Target, a NusG-like N-terminal domain-containing protein from Paludibaculum: MQQYPWHAIRTKPHQEQIVAEGLRAKGYEDFFPSYRSRRKWTDRIKFVDLPLFDGYVFVRFDPLKWVPIKSTPGVLQIVWGHISEAEIEGVRRLAAGNLTASPCPYLREGMTVRVRSGPLKGVSGVLDKVKNRYVLVLSVHLLQRSVQVEVDAESVEALT

Starting design, a 63-residue minibinder: EPKRLVKFVLKDKNGDRKEVSGRVTKEVQRQLRDLIKEMQADGLSAKRMANILVETFGLRANQ

Backbone model:
């Protein structure tokens, strides 16, 4: 089985889903992670799905055959560079299920941990404290973008 | 299709210049030339273009 590396695609504003669908229709393996955001309206709570990486879609493709990617409606540019399999898998795990994931400020450095229990078991990232809770921060370093999810301090272990 | 040693000159809008080379077929040479034009149109630096060609396409940096 041939597996091409992941690439990031910069899209027109609010066209991430359309780009992901266009790439999928062309037979590409795409990844467009989102999170459910609570919105408080006058008399109710509403949930909306928002991109974890606003303006980006991820896609595997042969870099020598880039033209069909660039020509897909809604694509502004290919962001060339390295994205590791672990970065994508960590985000995929974080975005799945009922976790309270959200975008956060890019975080490159800090206490590196691995989750030892729960739905993110085995995922590595940086442990941070926001207000009175701990979060696991995952990053796609090429884009200088990060996402976070709340974790129990007891569910993680230091790697260094 | 036979491979031959090809050199690619990468110039950016600031006048910086890099060279990379590799053994490629005629078709791959054409595809890489087209990609270089696209990267130049996207405003990438010569250093950035060289790094991409080395890391993604396996060429060798000459400068």
């Amino acid at each position: 089985m041939q597996q091409y590396p992941w690439h990031a695609i910069r899209t027109k504003p609010h066209q991430e889903q359309i780009v992901a669908e266009g790439l999928r229709a062309k037979g590409y393996e795409d990844f467009f992670p989102s999170y459910r955001s609570r919105r408080k309206w006058t008399d109710r709570i509403k949930f909306v799905d928002l991109p974890l990486f606003d303006g980006y879609v991820f896609v595997r493709f042969d870099p020598l055959k880039w033209v069909p990617i660039k020509s897909t409606p809604g694509v502004l540019q290919i962001v060339w560079g390295h994205i590791s399999e672990a970065e994508i898998e960590g985000v995929r795990r974080l975005a799945a299920g009922n976790l309270t994931a959200s975008p956060c400020p890019y975080l490159r450095e800090g206490m590196t941990v691995r989750v030892r229990s729960g739905p993110l078991k085995g995922v590595s990232g940086v442990l941070d404290k926001v207000k009175n809770r701990y979060v696991l921060v995952l990053s796609v370093h090429l884009l200088q973008r990060s996402v976070q999810v709340e974790v129990d301090a007891e569910s993680v272990e230091a790697l260094t | 299709e036979p491979k031959r040693l090809v050199k690619f000159v990468l110039k950016d809008k600031n006048g910086d210049r890099k060279e990379v080379s590799g053994r490629v077929t005629k078709e791959v040479q054409r595809q890489l030339r087209d990609l270089i034009k696209e990267m130049q149109a996207d405003g990438l630096s010569a250093k950035r273009m060289a790094n991409i060609l080395v890391e993604t396409f396996g060429l060798r940096a000459n400068q």

The site is mostly loops, with P63, L64 and the helical W66 in one stretch and W80 in another. The binder meets it with two helices. All structures and binding changes here come from a computational model's assessment of predicted interfaces, not from measurement. Positions always refer to the binder, while named residues belong to the target unless marked otherwise.

## Step 1

Q: What happens with D to I at position 34, T to W at 56 and F to A at 57? The aspartate grazes W66, the threonine rests on P63, and the phenylalanine covers P63 and L64.

A: The predicted effect is strongly negative, and the model cannot place the binder reliably. Removing a ring while adding bulk next door may spoil the fit around P63.

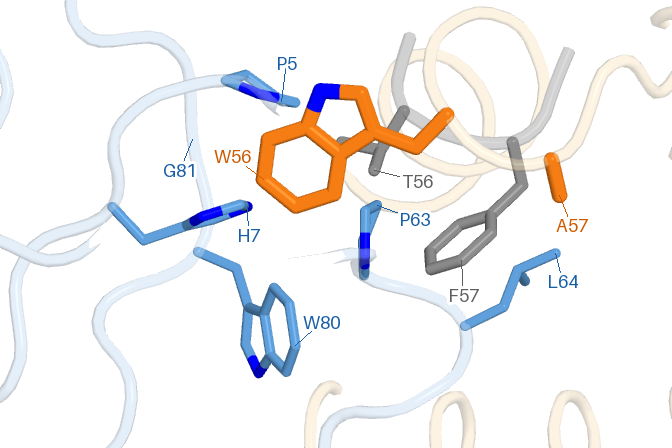
T to W at 56 and F to A at 57 near P63 and L64, with old side chains gray, new ones orange and target residues blue. Each close-up shows one of several predicted models, with close polar atoms joined by dashes; the text counts only contacts that most of the models share.

## Step 2

Q: How about E to W at 38, R to Q at 48 and I to M at 52? The glutamate touches W66 and forms a salt bridge with K70. The arginine hydrogen-bonds to W80's backbone, and the isoleucine lies against W80.

A: A much weaker binder is expected, with no dependable pose. Tryptophan may be too large beside W66.

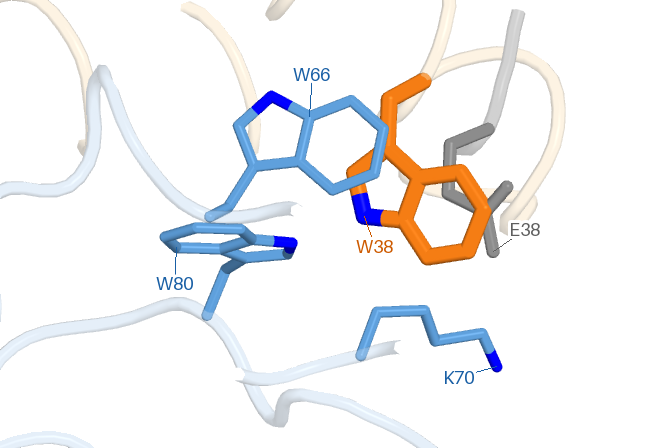
E to W at 38, with W66, K70 and W80.

## Step 3

Q: Next come V to I at 28, L to I at 32 and M to N at 39. The first two contact L64, the methionine W80. What follows?

A: The trio is predicted to destabilize the complex severely, leaving its arrangement uncertain. Short, polar asparagine probably covers W80 poorly, though the isoleucines may contribute.

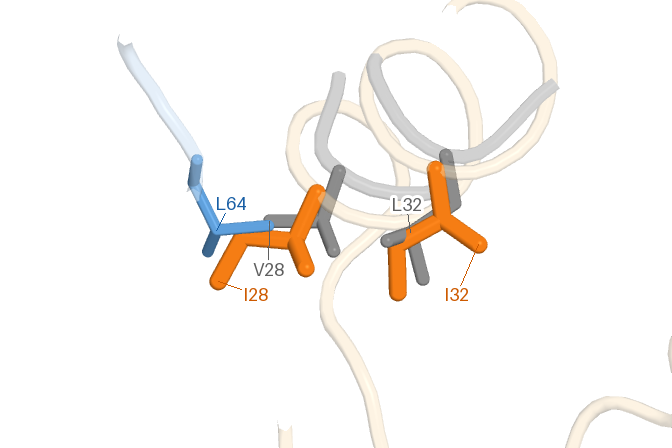
V to I at 28 and L to I at 32, with L64.

## Step 4

Q: Consider Q to I at 31, L to V at 35 and T to N at 56. The glutamine brushes L64 and W66, the leucine meets W66 and W80, and the threonine sits on P63. How does this compare?

A: It is inferior by the score. Isoleucine contacts L64, and asparagine shifts to W80 and G81, hydrogen-bonding to the latter's backbone. However, valine reaches only W66, and position 32 loses L64. The lost nonpolar packing probably outweighs the gains.

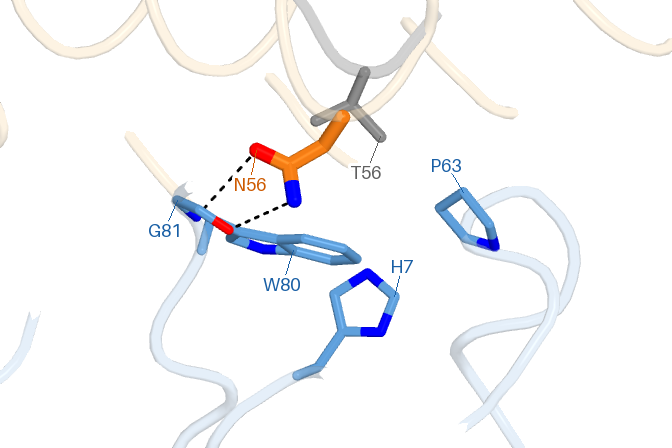
T to N at 56, with P63, W80 and G81.

## Step 5

Q: What about K to P at 3, D to Q at 42 and E to R at 55? Only the aspartate approaches the target, skimming K70 and Q77.

A: These substitutions are predicted to strengthen binding, and all are kept in the best design so far. Glutamine lies against Q77 and hydrogen-bonds to I78's backbone, arginine stacks against and hydrogen-bonds to H82, and position 52 gains G81. The proline stays off the interface. The longer polar side chains plausibly help by reaching new partners.

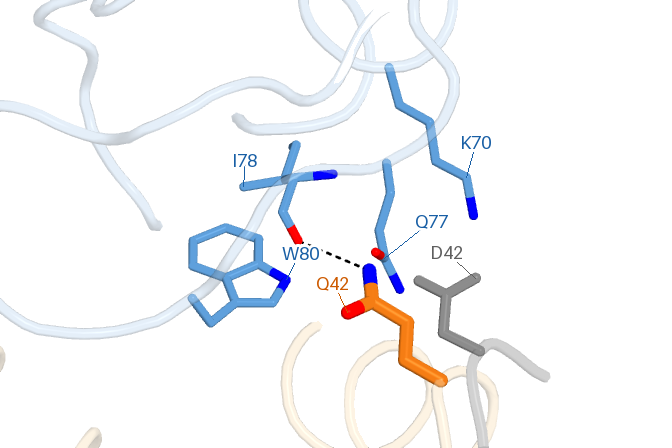
D to Q at 42, with Q77, I78 and W80.

## Step 6

Q: What comes of V to T at 6, Q to K at 31 and E to D at 38? The valine has no lasting target contact, the glutamine now rests on L64, and the glutamate touches W66 and pairs with K70.

A: A weaker binder is expected. Lysine keeps L64, and aspartate keeps W66 and the salt bridge, but the hydrogen bonds to I78 and H82 vanish, as does the G81 contact. Perhaps the shorter acid pulls the binder out of alignment.

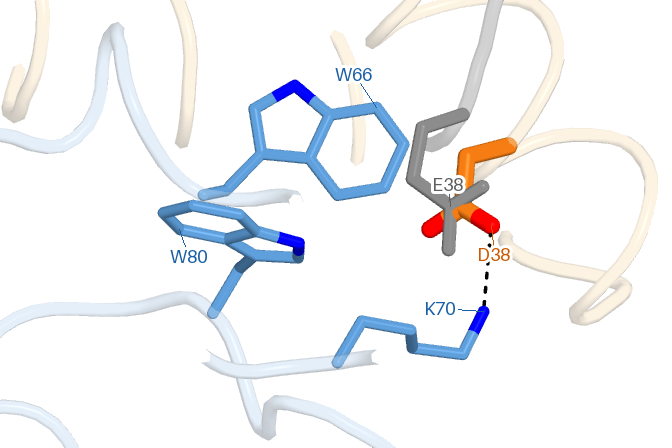
E to D at 38, with W66, K70 and W80.

## Step 7

Q: Take Q to F at 31, L to H at 44 and F to W at 57. The glutamine contacts L64, the leucine grazes W80 from a loop, and the phenylalanine spans P63 and L64. What is the effect?

A: The variant is far inferior by the score, and no trustworthy pose emerges. Larger rings at 31 and 57 may crowd L64.

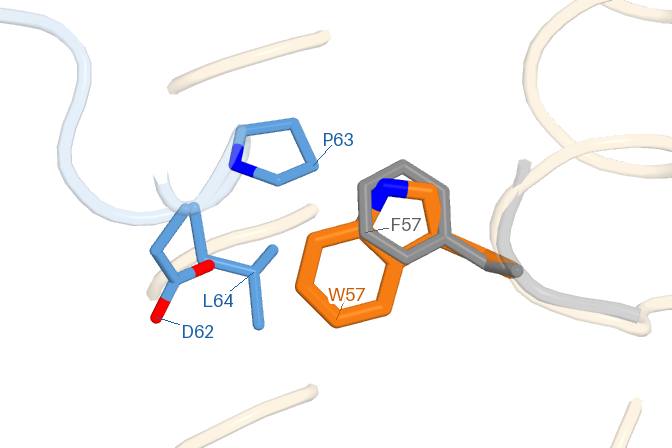
F to W at 57, overlaid on the earlier design's pose, with D62, P63 and L64.

## Step 8

Q: How do L to S at 32, D to N at 34 and I to A at 52 fare? The leucine meets L64, the aspartate brushes W66, and the isoleucine covers W80 and G81.

A: They are predicted to weaken binding greatly, and the binder's placement becomes unclear. Serine and alanine likely strip nonpolar surface from both patches.

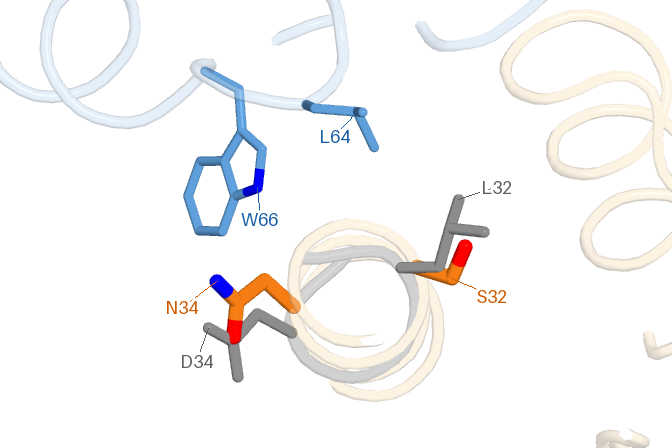
D to N at 34 and L to S at 32, overlaid on the earlier design's pose, with L64 and W66.

## Step 9

Q: What follows from L to I at 44, R to S at 48 and R to T at 55? The leucine skims W80, while the arginines hydrogen-bond to W80's backbone and to H82, respectively.

A: The predicted effect is sharply negative. None of the new residues holds a contact with the target. Threonine is probably too short to reach H82, though its share of the loss is unknown.

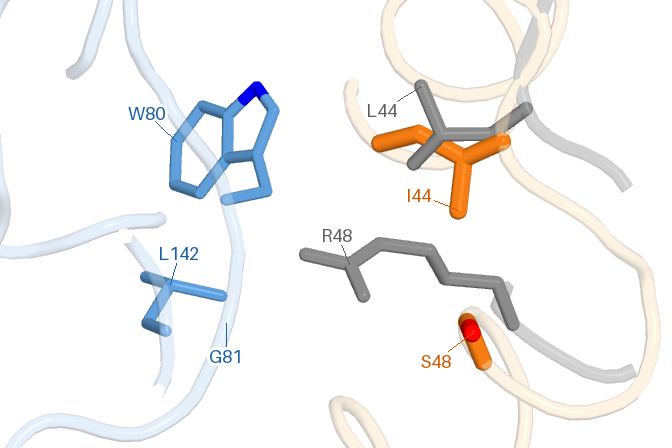
R to S at 48 and L to I at 44, with W80 and G81.

## Step 10

Q: Now try E to D at 38, Q to R at 42 and T to I at 56. The glutamate engages W66 and K70, the glutamine Q77 and I78, and the threonine P63. What results?

A: This is expected to be a far weaker binder, without a reliable pose. Arginine may disrupt the backbone hydrogen bond to I78 and bring positive charge too near K70.

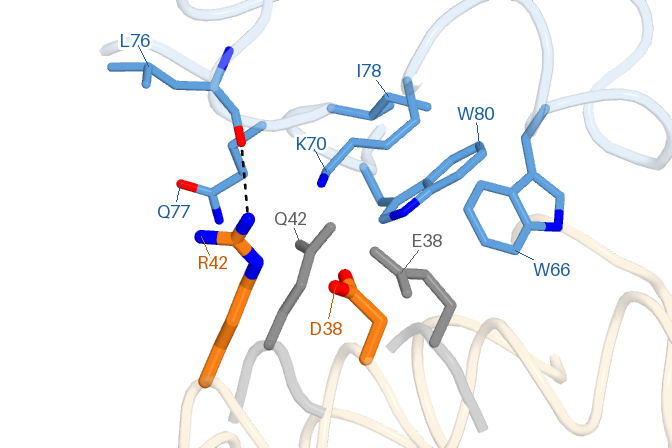
Q to R at 42 and E to D at 38, with W66, K70, Q77 and I78.

## Step 11

Q: What of Q to F at 31, E to Y at 38 and R to L at 55? The original residues contact L64, W66 with K70, and H82, respectively.

A: Severe destabilization of the complex is predicted, and the docking is uncertain. Leucine cannot hydrogen-bond to H82, and either new ring may be too bulky.

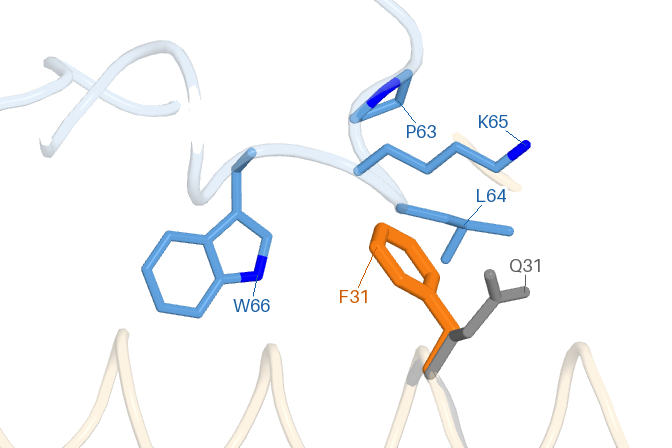
Q to F at 31, overlaid on the earlier design's pose, with L64 and W66.

## Step 12

Q: Suppose we make L to R at 32, L to F at 35 and F to M at 57. The leucines lie on L64 and W80, respectively, and the phenylalanine on P63 and L64. What changes?

A: By the score, the variant is greatly inferior, and the model settles on no convincing pose. Adding a charge and removing a ring probably suit the nonpolar L64 patch badly.

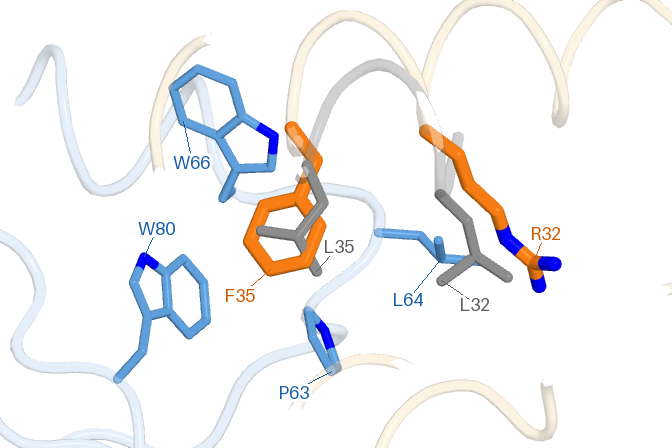
L to F at 35 and L to R at 32, with P63, L64, W66 and W80.

## Step 13

Q: How about V to K at 28, E to H at 38 and R to E at 48? The valine touches L64, the glutamate W66 and K70, and the arginine hydrogen-bonds to W80's backbone.

A: The predicted effect is positive, and all three carry forward. Lysine still touches L64, while the new glutamate leaves the interface. Histidine gives up the salt bridge but contacts both W66 and W80, hydrogen-bonding to W80. Its compact ring may fit where tryptophan and tyrosine are too large. The old bonds from 38 and 48 appear dispensable.

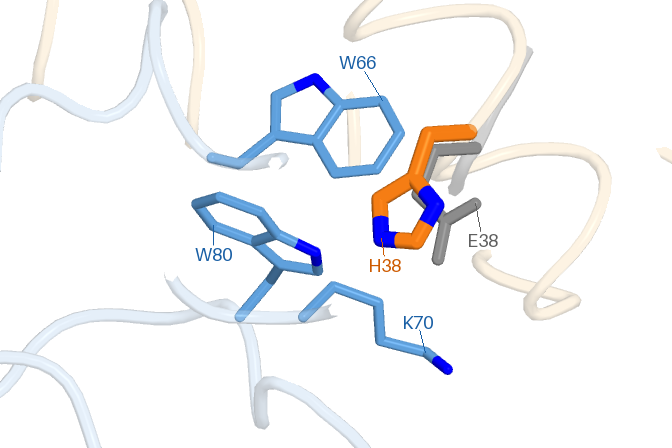
E to H at 38, with W66, K70 and W80.

## Step 14

Q: What happens with L to F at 32, M to I at 49 and F to Y at 57? The leucine rests on L64, the methionine has no lasting target contact, and the phenylalanine covers P63 and L64.

A: The set is predicted to stabilize the complex, giving a new best design so far. Tyrosine retains the packing and adds hydrogen bonds to D62 and L64's backbone, a likely source of the gain. Phenylalanine contacts L64, and isoleucine stays clear of the target. Position 35 gains P63 and L64, and 56 gains P5, although 28 loses its packing on L64 and 38 its hydrogen bond.

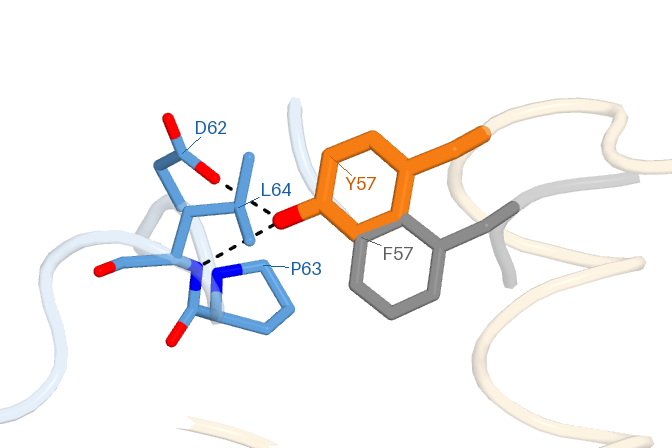
F to Y at 57, with D62, P63 and L64.

## Step 15

Q: Consider K to R at 28, Q to L at 42 and Y to D at 57. The lysine grazes L64, the glutamine engages Q77 and I78, and the tyrosine D62, P63 and L64. What is the outcome?

A: Binding is predicted to weaken drastically. Arginine still only grazes L64, leucine keeps Q77 but cannot hydrogen-bond to I78, and aspartate loses all the tyrosine's contacts, perhaps partly repelled by D62. Position 56 loses P5, and the returning hydrogen bond from 38 to W80 does not compensate.

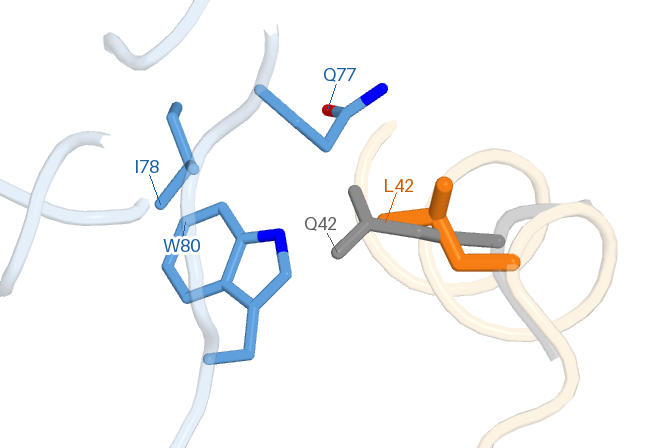
Q to L at 42, with Q77, I78 and W80.

## Step 16

Q: What about F to I at 32, H to R at 38 and L to A at 44? The phenylalanine touches L64, the histidine both tryptophans, and the leucine now lies against W80.

A: A far weaker binder is expected, its position unresolved. Isoleucine and alanine probably cover less of L64 and W80, and arginine may be unwelcome near K70.

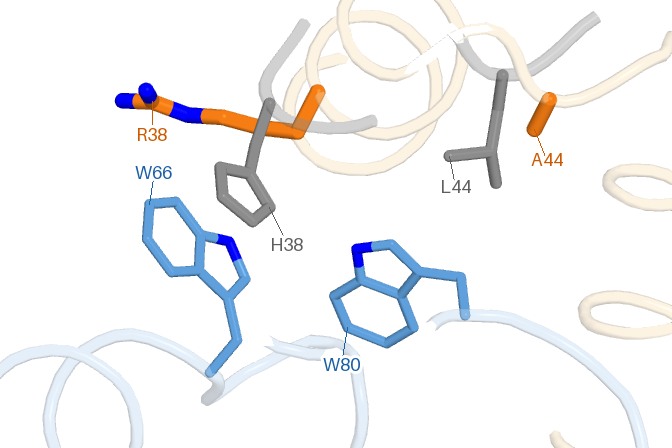
H to R at 38 and L to A at 44, with W66 and W80.

## Step 17

Q: How do E to K at 27, H to Q at 38 and R to K at 55 compare? The glutamate is off the interface, the histidine meets W66 and W80, and the arginine rests on H82.

A: Predicted binding is essentially unchanged, so the best design so far stays. Glutamine keeps only W66, lysine at 55 merely brushes H82, and 27 remains out of contact. The contacts do not explain why these losses cost so little.

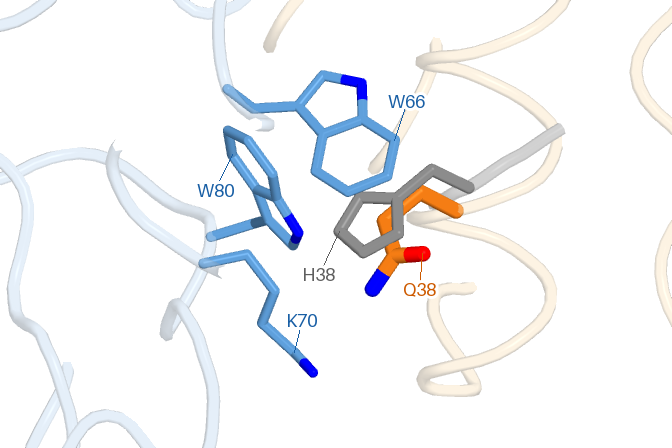
H to Q at 38, with W66, K70 and W80.

## What this target wants

The best design overall combines the substitutions of steps 5, 13 and 14: EPPRLVKFVLKDKNGDRKEVSGRVTKEKQRQFRDLIKHMQAQGLSAKEIANILVRTYGLRANQ

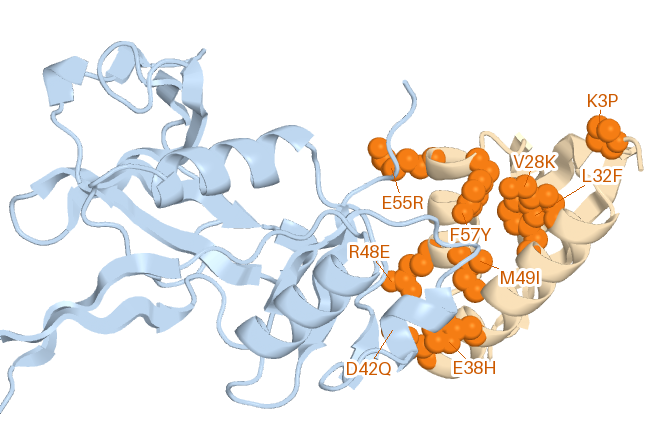
The final complex, with the target pale blue, the binder pale orange and side chains that differ from the start as orange spheres.

This design has a confidently modelled interface and is expected to bind far more strongly than the start. Because substitutions always come in groups, individual preferences remain inferences.

The predictions favor nonpolar cover for two patches. Around P63 and L64, the binder uses F32 and Y57, supported by its Q31 and T56, with the tyrosine also hydrogen-bonding to D62 and L64's backbone. Around W80 it uses its M39, L44 and I52, and its L35 links the patches. Position 38 suits a medium-sized polar residue against W66, such as histidine or glutamine. At the rim, the predictions favor glutamine at 42 for I78's backbone and a long basic residue at 55 near H82.

They argue against shrinking the nonpolar residues, placing large rings at 31 or 38, using aspartate or arginine at 38, or putting anything tried other than phenylalanine or tyrosine at 57.